# Side-chain swaps in a nanobody against a HigB family toxin

The target is a HigB family toxin from a type II toxin-antitoxin system of Pasteurellaceae, with this sequence: MIILGKNKLYAYVKKHPNAKSSIEDWIAIMETVQFKKPQDIKDCFRSVDFLAKNHCIFNISGNNHRLFVKVVYVAGNMIVRWIGTHSEYDKVDFNKLIDKGESNETIN

The binder is a nanobody (VHH) of 119 residues, which starts as: QVKLQESGGGLVQPGESLTLSCAVSVRLSLSILLGWYRQAPGKQREMVASIIGIRKTEYLDSVKGRFTVSRDNTKNTVKLQMNSLKPEDTAIYYCNAEKRSLYGTDNYWGQGTQVTVSS

Computed backbone of the complex, before any changes:
């Protein structure tokens, strides 16, 4: 898979160095494996939350960090939409982010 | 350096089973692609089975349903269960670990173990 929005991951690692190795492992899996369907993701990771319109939330370093992505299976892309701590995750309405992303994608 | 050591090869009759094992010298992260390759005399080395993550597996079409790859991260081992062996499965079997990083991709190979299925 090609990862779009990797800069969000690197910026997050600067603020949260304890996430570095787990984020690097996630990147390595994404760059090694071609995911064609949701089951392929389930076969690589212990837990993943699947949301509408091919969005996923990954648990990074157990439950300490959450990674929100859009998967474009036909293009082979992983679009990093958001990353944060567990406490920040509890405050986000991801359904609104999914709706906003479908009409006007925001990439930092 | 990652070191790999295969074991479990041997001589068997058609229809019999073997279990290959590979000891890996480092902790197996989910991001390491582990694989079994084989090379018969006069042929190119071919991928037989691979595993990455928890259970994301790939198989050579001719071995699907007969061979099963698995990993045990607590023992740092990868196994290949080979059932219903055929003479065409005769080859040297190699364990491989592929480690991707920001600096490139490293591949590590074992020495190989001979599997011979009598004709």
């Amino acid at each position: 898979m090609i990862i779009l929005g990797k800069n969000k991951l690197y910026a997050y690692v600067k603020k949260h160095p304890n996430a570095k190795s787990s984020i690097e492992d996630w990147i390595a899996i994404m760059e090694t494996v071609q995911f064609k369907k949701p089951q392929d993701i389930k076969d690589c990771f212990r837990s993943v939350d699947f949301l509408a319109k091919n969005h996923c939330i990954f648990n990074i370093s157990g439950n300490n960090h959450r990674l929100f992505v859009k998967v474009v299976y036909v293009a082979g892309n992983m679009i990093v939409r958001w990353i944060g701590t567990h406490s920040e995750y509890d405050k986000v309405d991801f359904n609104k982010l999914i709706d906003k992303g479908e009409s006007n994608e925001t990439i930092n | 350096q990652v070191k790999l050591q295969e074991s479990g090869g041997g001589l068997v009759q058609p229809g019999e089973s073997l279990t290959l094992s590979c000891a890996v010298s480092v902790r197996l992260s989910l991001s390491i692609l582990l694989g079994w390759y084989r090379q018969a005399p006069g042929k190119q080395r071919e991928m037989v089975a691979s595993i990455i993550g928890i259970r994301k597996t790939e198989y050579l079409d001719s071995v699907k349903g007969r061979f099963t790859v698995s990993r045990d991260n607590t023992k740092n081992t990868v196994k290949l269960q080979m059932n219903s062996l055929k003479p065409e499965d005769t080859a040297i079997y190699y364990c491989n670990a592929e480690k991707r990083s920001l600096y490139g991709t490293d591949n590590y190979w074992g020495q190989g173990t001979q599997v011979t299925v009598s004709s």

The site is mostly helical. In the starting design, the binder's CDR1 loop lies against target D25, I29 and T32, while CDR3 reaches target E31 and T32. CDR2 meets target T32, V33, D40 and the stretch from K42 to R46, pairing its backbone with that of D43 and C44. Residues are numbered sequentially along each chain, not by an antibody scheme.

All structures and binding effects here are computed estimates, and it would take experiments to confirm them. Each trial makes one swap in the best design so far, called the reference, and is judged against it.

Trial 1. The swap S29R, in CDR1, is predicted to be helpful. The serine only grazes target D25, whereas the arginine lies against it, forms a salt bridge with it and hydrogen-bonds to target S21. Binder R100 also gains contact with target A28. A long, positive side chain probably suits this position because it can reach an acid that serine leaves largely unused. The design with R29 becomes the reference.

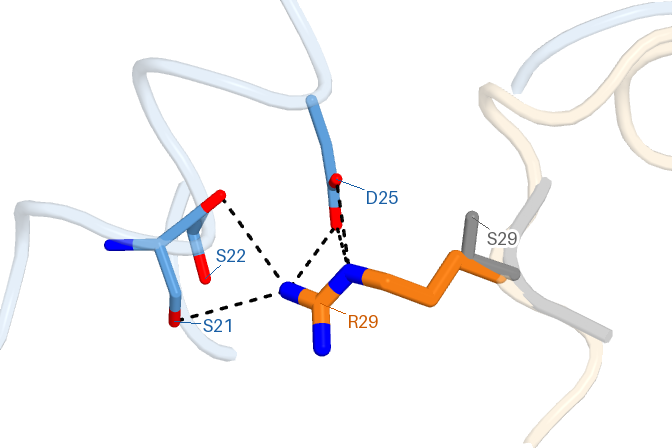
S29R beside target S21, S22 and D25, with the old side chain in gray, the new one in orange and target residues in blue. Here and below, any dashes link polar atoms that lie close in one sampled model; only those that persist from model to model count as bonds in the text.

Trial 2. S31D, also in CDR1, is predicted to be severely harmful. Binder S31 hydrogen-bonds to target D25 and rests against both D25 and I29. With aspartate there, the binder cannot be placed reliably on the target, so there are no new contacts to read. A likely cause is that a larger, negative side chain is pushed up against the negative target D25. Serine stays.

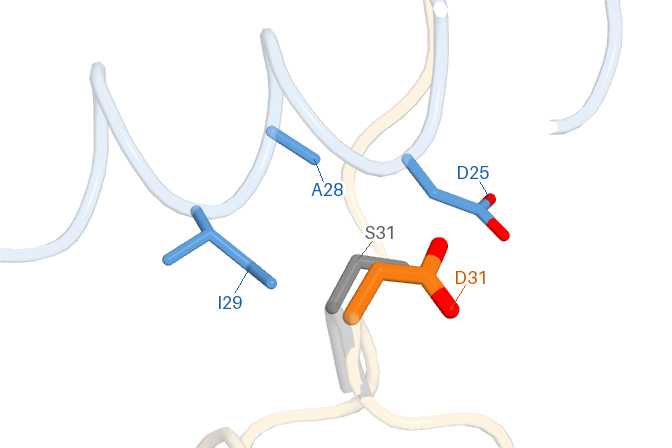
S31D with target D25, A28 and I29.

Trial 3. Next comes L33S in CDR1, which is predicted to be very harmful. In the reference the leucine makes only glancing contact with target T32, yet the serine variant has no dependable binding arrangement. So faint a contact does not explain so large a loss. Leucine's nonpolar bulk may help support the neighbouring binder loops, which a small polar residue would do poorly. The swap is dropped.

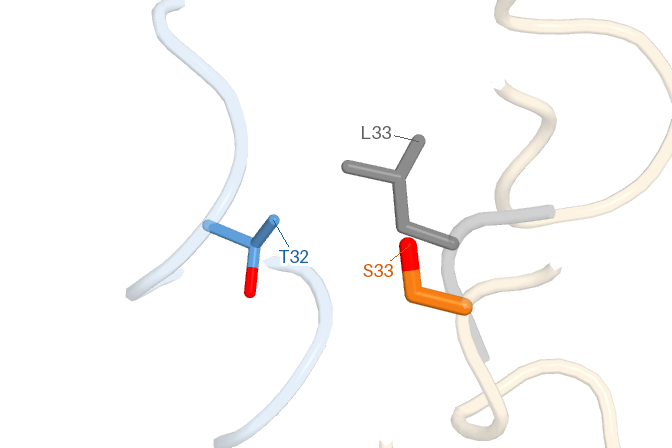
L33S next to target T32.

Trial 4. In CDR3, R100K is predicted to be harmless, leaving the design about level with the reference. Arginine lies against target A28 and E31 and hydrogen-bonds to target T32. Lysine gives up that bond and the A28 contact but rests on E31 and T32. Either long, positive side chain seems adequate beside the acidic E31. With no clear gain, the reference keeps R100.

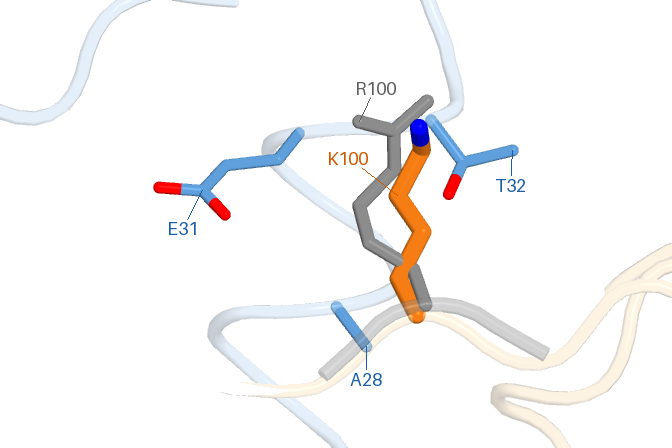
R100K among target A28, E31 and T32.

Trial 5. The CDR2 swap R55I is predicted to be strongly harmful. Binder R55 engages target D43 through close packing, a salt bridge and a hydrogen bond between their backbones, and it also hydrogen-bonds to the backbone of target K42. The isoleucine variant yields no trustworthy model of the complex. Short, branched and uncharged, isoleucine cannot supply arginine's polar side-chain interactions, which plausibly anchor this loop. R55 is retained.

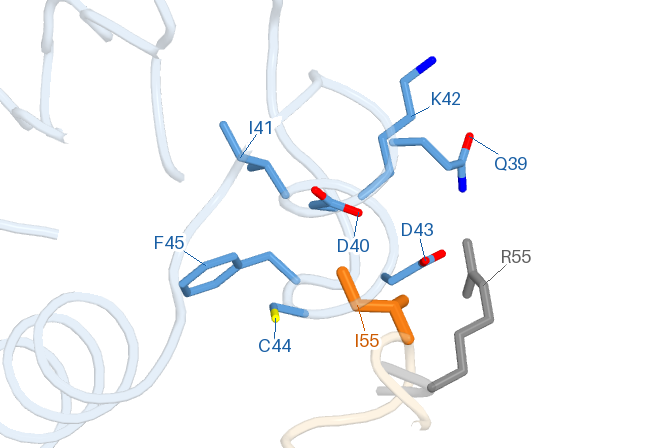
R55I laid onto the earlier design's pose, with target residues Q39 to F45, including K42 and D43.

Trial 6. I54P, one position earlier in CDR2, is predicted to be harmful. The isoleucine sits against target C44, F45 and R46, while its backbone hydrogen-bonds to the backbones of target D43 and C44. Proline touches target D43, C44 and F45 but loses the backbone pairing and the R46 contact. It has no amide hydrogen to donate and restricts backbone shape, which probably accounts for the lost pairing. A new contact between binder I52 and target I29 does not make up the difference, and I54 stays.

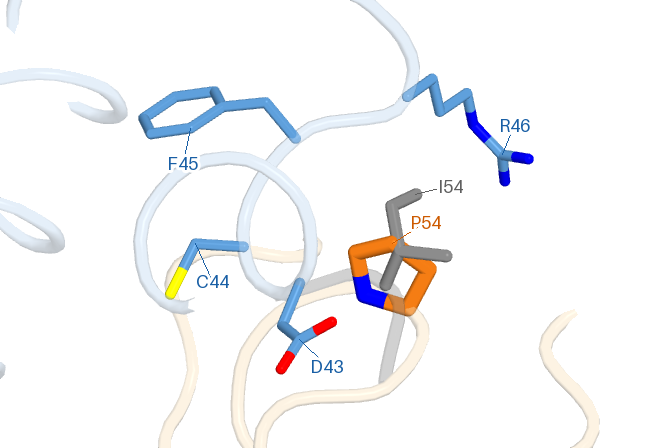
I54P alongside target D43, C44, F45 and R46.

Trial 7. G53N, again in CDR2, is predicted to be highly harmful. The glycine just brushes target D43 and C44, and with asparagine the binder's placement becomes uncertain. Glycine takes up little room and allows backbone angles that other residues find costly. Either property could matter right beside the segment that pairs with the target's backbone. The reference is unchanged.

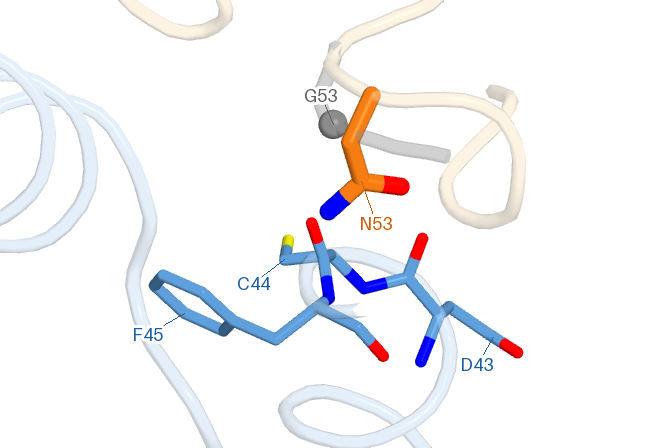
G53N laid onto the earlier design's pose, near target D43, C44 and F45.

Trial 8. Back in CDR1, L28I is predicted to be harmless, with no appreciable change. Neither leucine nor isoleucine holds a steady contact with the target. Exchanging two nonpolar residues of the same size away from the contact surface presumably leaves the interface as it was. The swap is not carried forward.

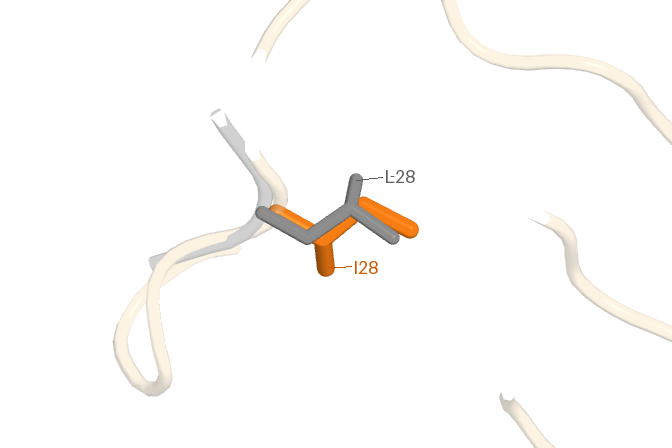
L28I, with no target residue close enough to be drawn.

Trial 9. K56Y, in CDR2, is predicted to be helpful. In the reference, lysine lies against target D40, D43 and C44 and shares a backbone hydrogen bond with D43. Tyrosine keeps all of these and also reaches target V33, while binder I52 gains contact with target I29. The lysine has no salt bridge despite the nearby acids, so a broad ring that covers more surface may be worth more here than a charge. The new reference carries R29 and Y56.

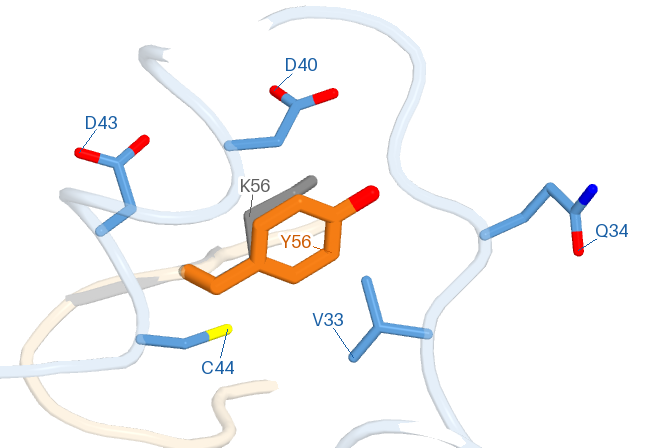
K56Y with target V33, Q34, D40, D43 and C44.

Trial 10. The CDR1 swap L33V is predicted to be harmful. Leucine rests on target T32 in this reference, and the shorter valine scarcely reaches it. Binder R29 gains a hydrogen bond to the backbone of target S21, but the design still falls behind. Taken with the larger loss for serine, this suggests that binder position 33 needs both nonpolar character and enough length. L33 remains.

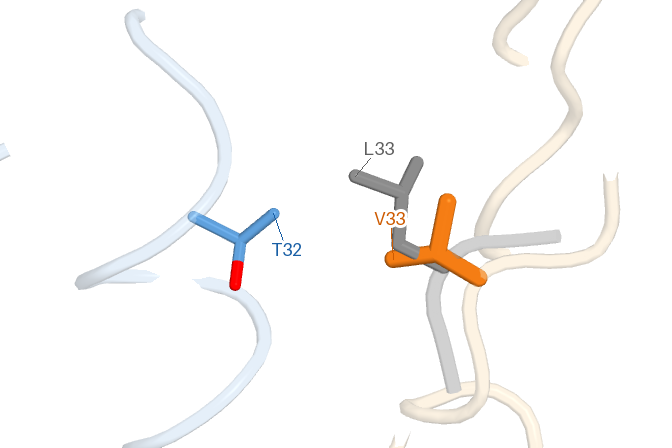
L33V next to target T32.

Trial 11. G53L, in CDR2, is predicted to be severely harmful. Where glycine lightly touches target D43 and C44, leucine presses on target I29 and C44, and the binder shifts on the target. Binder R100 gains a salt bridge with target E31, and binder L102 meets target Y10 and V13. However, binder I52 loses target I29 and V33, and binder I54 loses its backbone hydrogen bond with target D43. As with asparagine, the added side chain appears to unseat CDR2, and new contacts elsewhere do not compensate. G53 is kept.

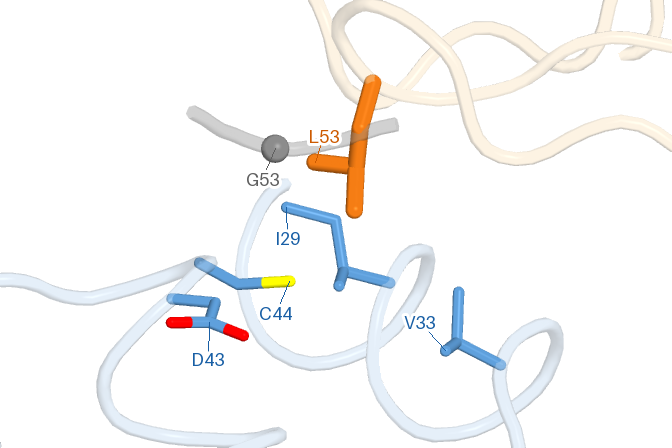
G53L among target I29, V33, D43 and C44.

Trial 12. In CDR1, S31G is predicted to be helpful. The serine's hydrogen bond to target D25 and its packing against target D25 and I29 give way to faint contact with target D25, A28 and I29. The gains lie elsewhere: binder R29 settles against target S21 and D25, and binder L102 against target Y10. Meanwhile binder I52 loses target V33, and binder R100 loses its hydrogen bond to target T32. Removing the side chain may let the surrounding loops fit the helical surface better, outweighing the lost bonds. G31 joins R29 and Y56 in the reference.

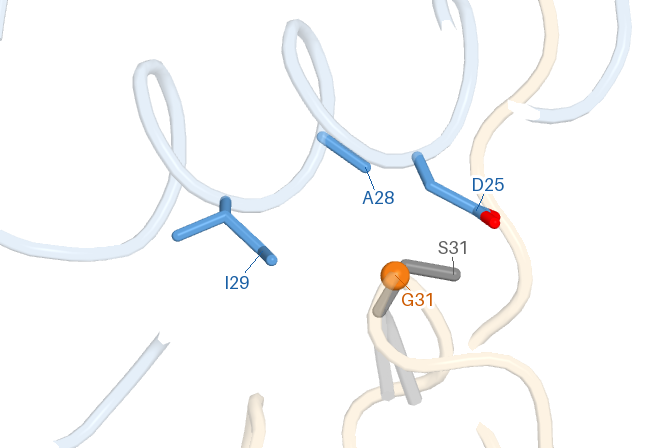
S31G facing target D25, A28 and I29.

Trial 13. At the same position, G31Y is predicted to be very harmful. Tyrosine makes firmer contact with target D25 and A28 than glycine does, and binder R100 recovers its hydrogen bond to target T32. Yet binder R29 no longer lies snugly against target S21 and D25, and binder L33 comes away from target T32. The ring probably acts as a wedge under CDR1, in keeping with glycine and serine both faring much better than the larger residues tried here. The reference keeps G31.

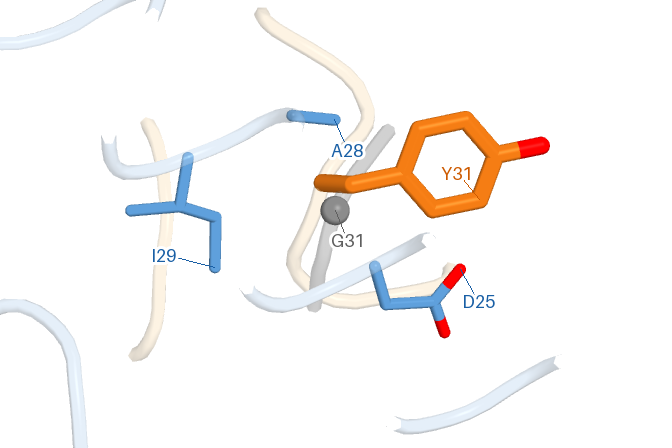
G31Y facing target D25, A28 and I29.

Trial 14. The CDR2 swap I52K is predicted to be harmful. Isoleucine sits on target I29 and T32. Lysine leaves I29, lies along target T32 and V33, and hydrogen-bonds to the backbone of T32. Binder R29 also gains a hydrogen bond to the backbone of target S21, and binder R100 gains contact with target T32. These additions may be outweighed by the lost I29 contact and the cost of drawing a charge out of water onto a largely nonpolar patch. I52 stays.

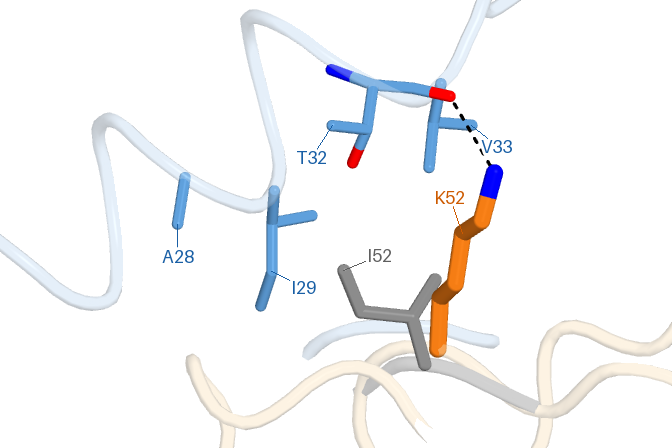
I52K with target A28, I29, T32 and V33.

Trial 15. Y56L, also in CDR2, is predicted to be harmful. Leucine preserves the contacts with target V33, D43 and C44, along with the backbone hydrogen bond to D43, but it loses target D40. Of the three residues tried here, only tyrosine covers both V33 and D40 in these comparisons. Its advantage therefore seems to depend on breadth and reach as well as nonpolar surface. Y56 is retained.

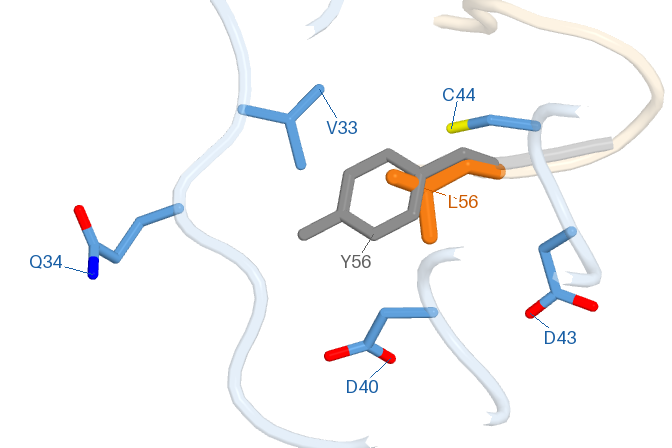
Y56L with target V33, Q34, D40, D43 and C44.

Trial 16. S101R, in CDR3, is predicted to be harmless and essentially neutral. Serine and arginine alike only skim target E24, and no salt bridge appears. An opposite charge nearby seems to offer little unless the side chain is positioned to engage it. The reference keeps S101.

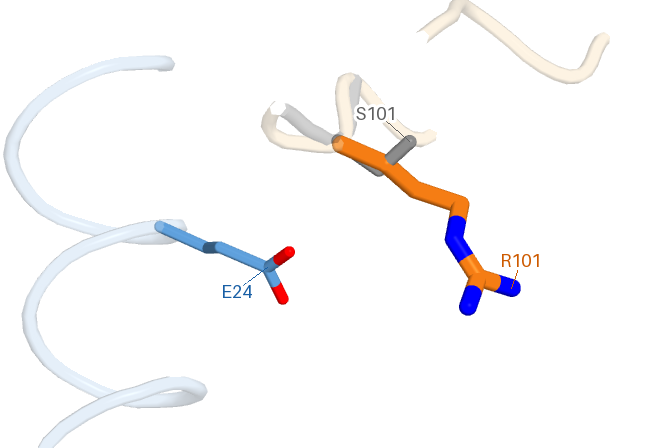
S101R near target E24.

Trial 17. The neighbouring CDR3 swap L102I is predicted to be harmless, faring about the same as the reference. Both residues lie against target Y10 and E24, and both hydrogen-bond to E24 through their own backbone. That bond needs no particular side-chain group, and the surface apparently accepts either branching pattern. L102 remains.

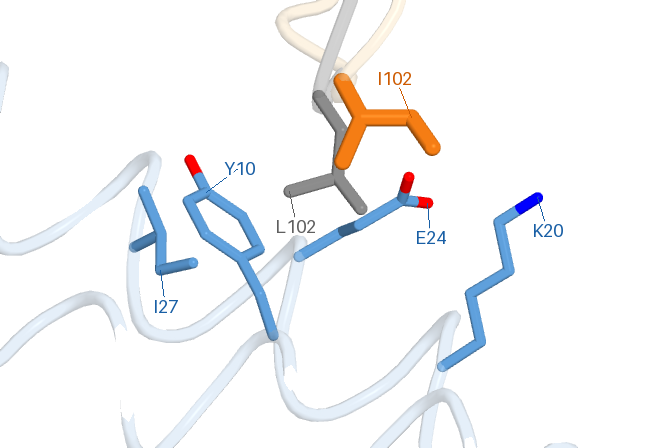
L102I among target Y10, K20, E24 and I27.

The best design overall is the reference established in trial 12, which carries S29R, S31G and K56Y. It is predicted to be far better than the starting design, and its interface is modelled with confidence.

Its sequence is: QVKLQESGGGLVQPGESLTLSCAVSVRLRLGILLGWYRQAPGKQREMVASIIGIRYTEYLDSVKGRFTVSRDNTKNTVKLQMNSLKPEDTAIYYCNAEKRSLYGTDNYWGQGTQVTVSS

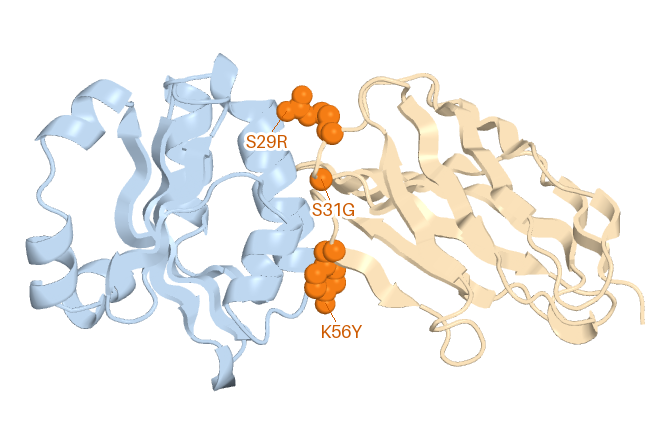
The whole final complex, with the target in pale blue, the binder in pale orange and the side chains that differ from the start as orange spheres.

Against this target, the predictions favor a binder whose CDR2 pairs its backbone with target D43 and C44 through binder positions 54 to 56. Around that pairing, they favor a nonpolar I52 on target I29 and T32, a glycine at binder position 53, and I54 against target C44, F45 and R46. Binder R55 supplies a positive charge for target D43, and the broad ring of binder Y56 spans target V33 and D40.

In CDR1, they favor a long, positive R29 reaching target S21 and D25, a glycine at position 31, and a leucine at position 33 long enough to meet target T32. CDR3 looks more tolerant, although it is tested mostly with similar residues. Arginine or lysine serves at position 100, serine or arginine at 101, and leucine or isoleucine at 102, where the binder meets target Y10 and E24.

The predictions argue against acid or bulk at binder position 31, shorter side chains at 33, lysine at 52, added bulk at 53, proline at 54, and trading R55 or Y56 for a branched nonpolar residue. Above all, they favor keeping CDR1 and CDR2 closely seated on the target, even where a larger side chain would make more contacts of its own.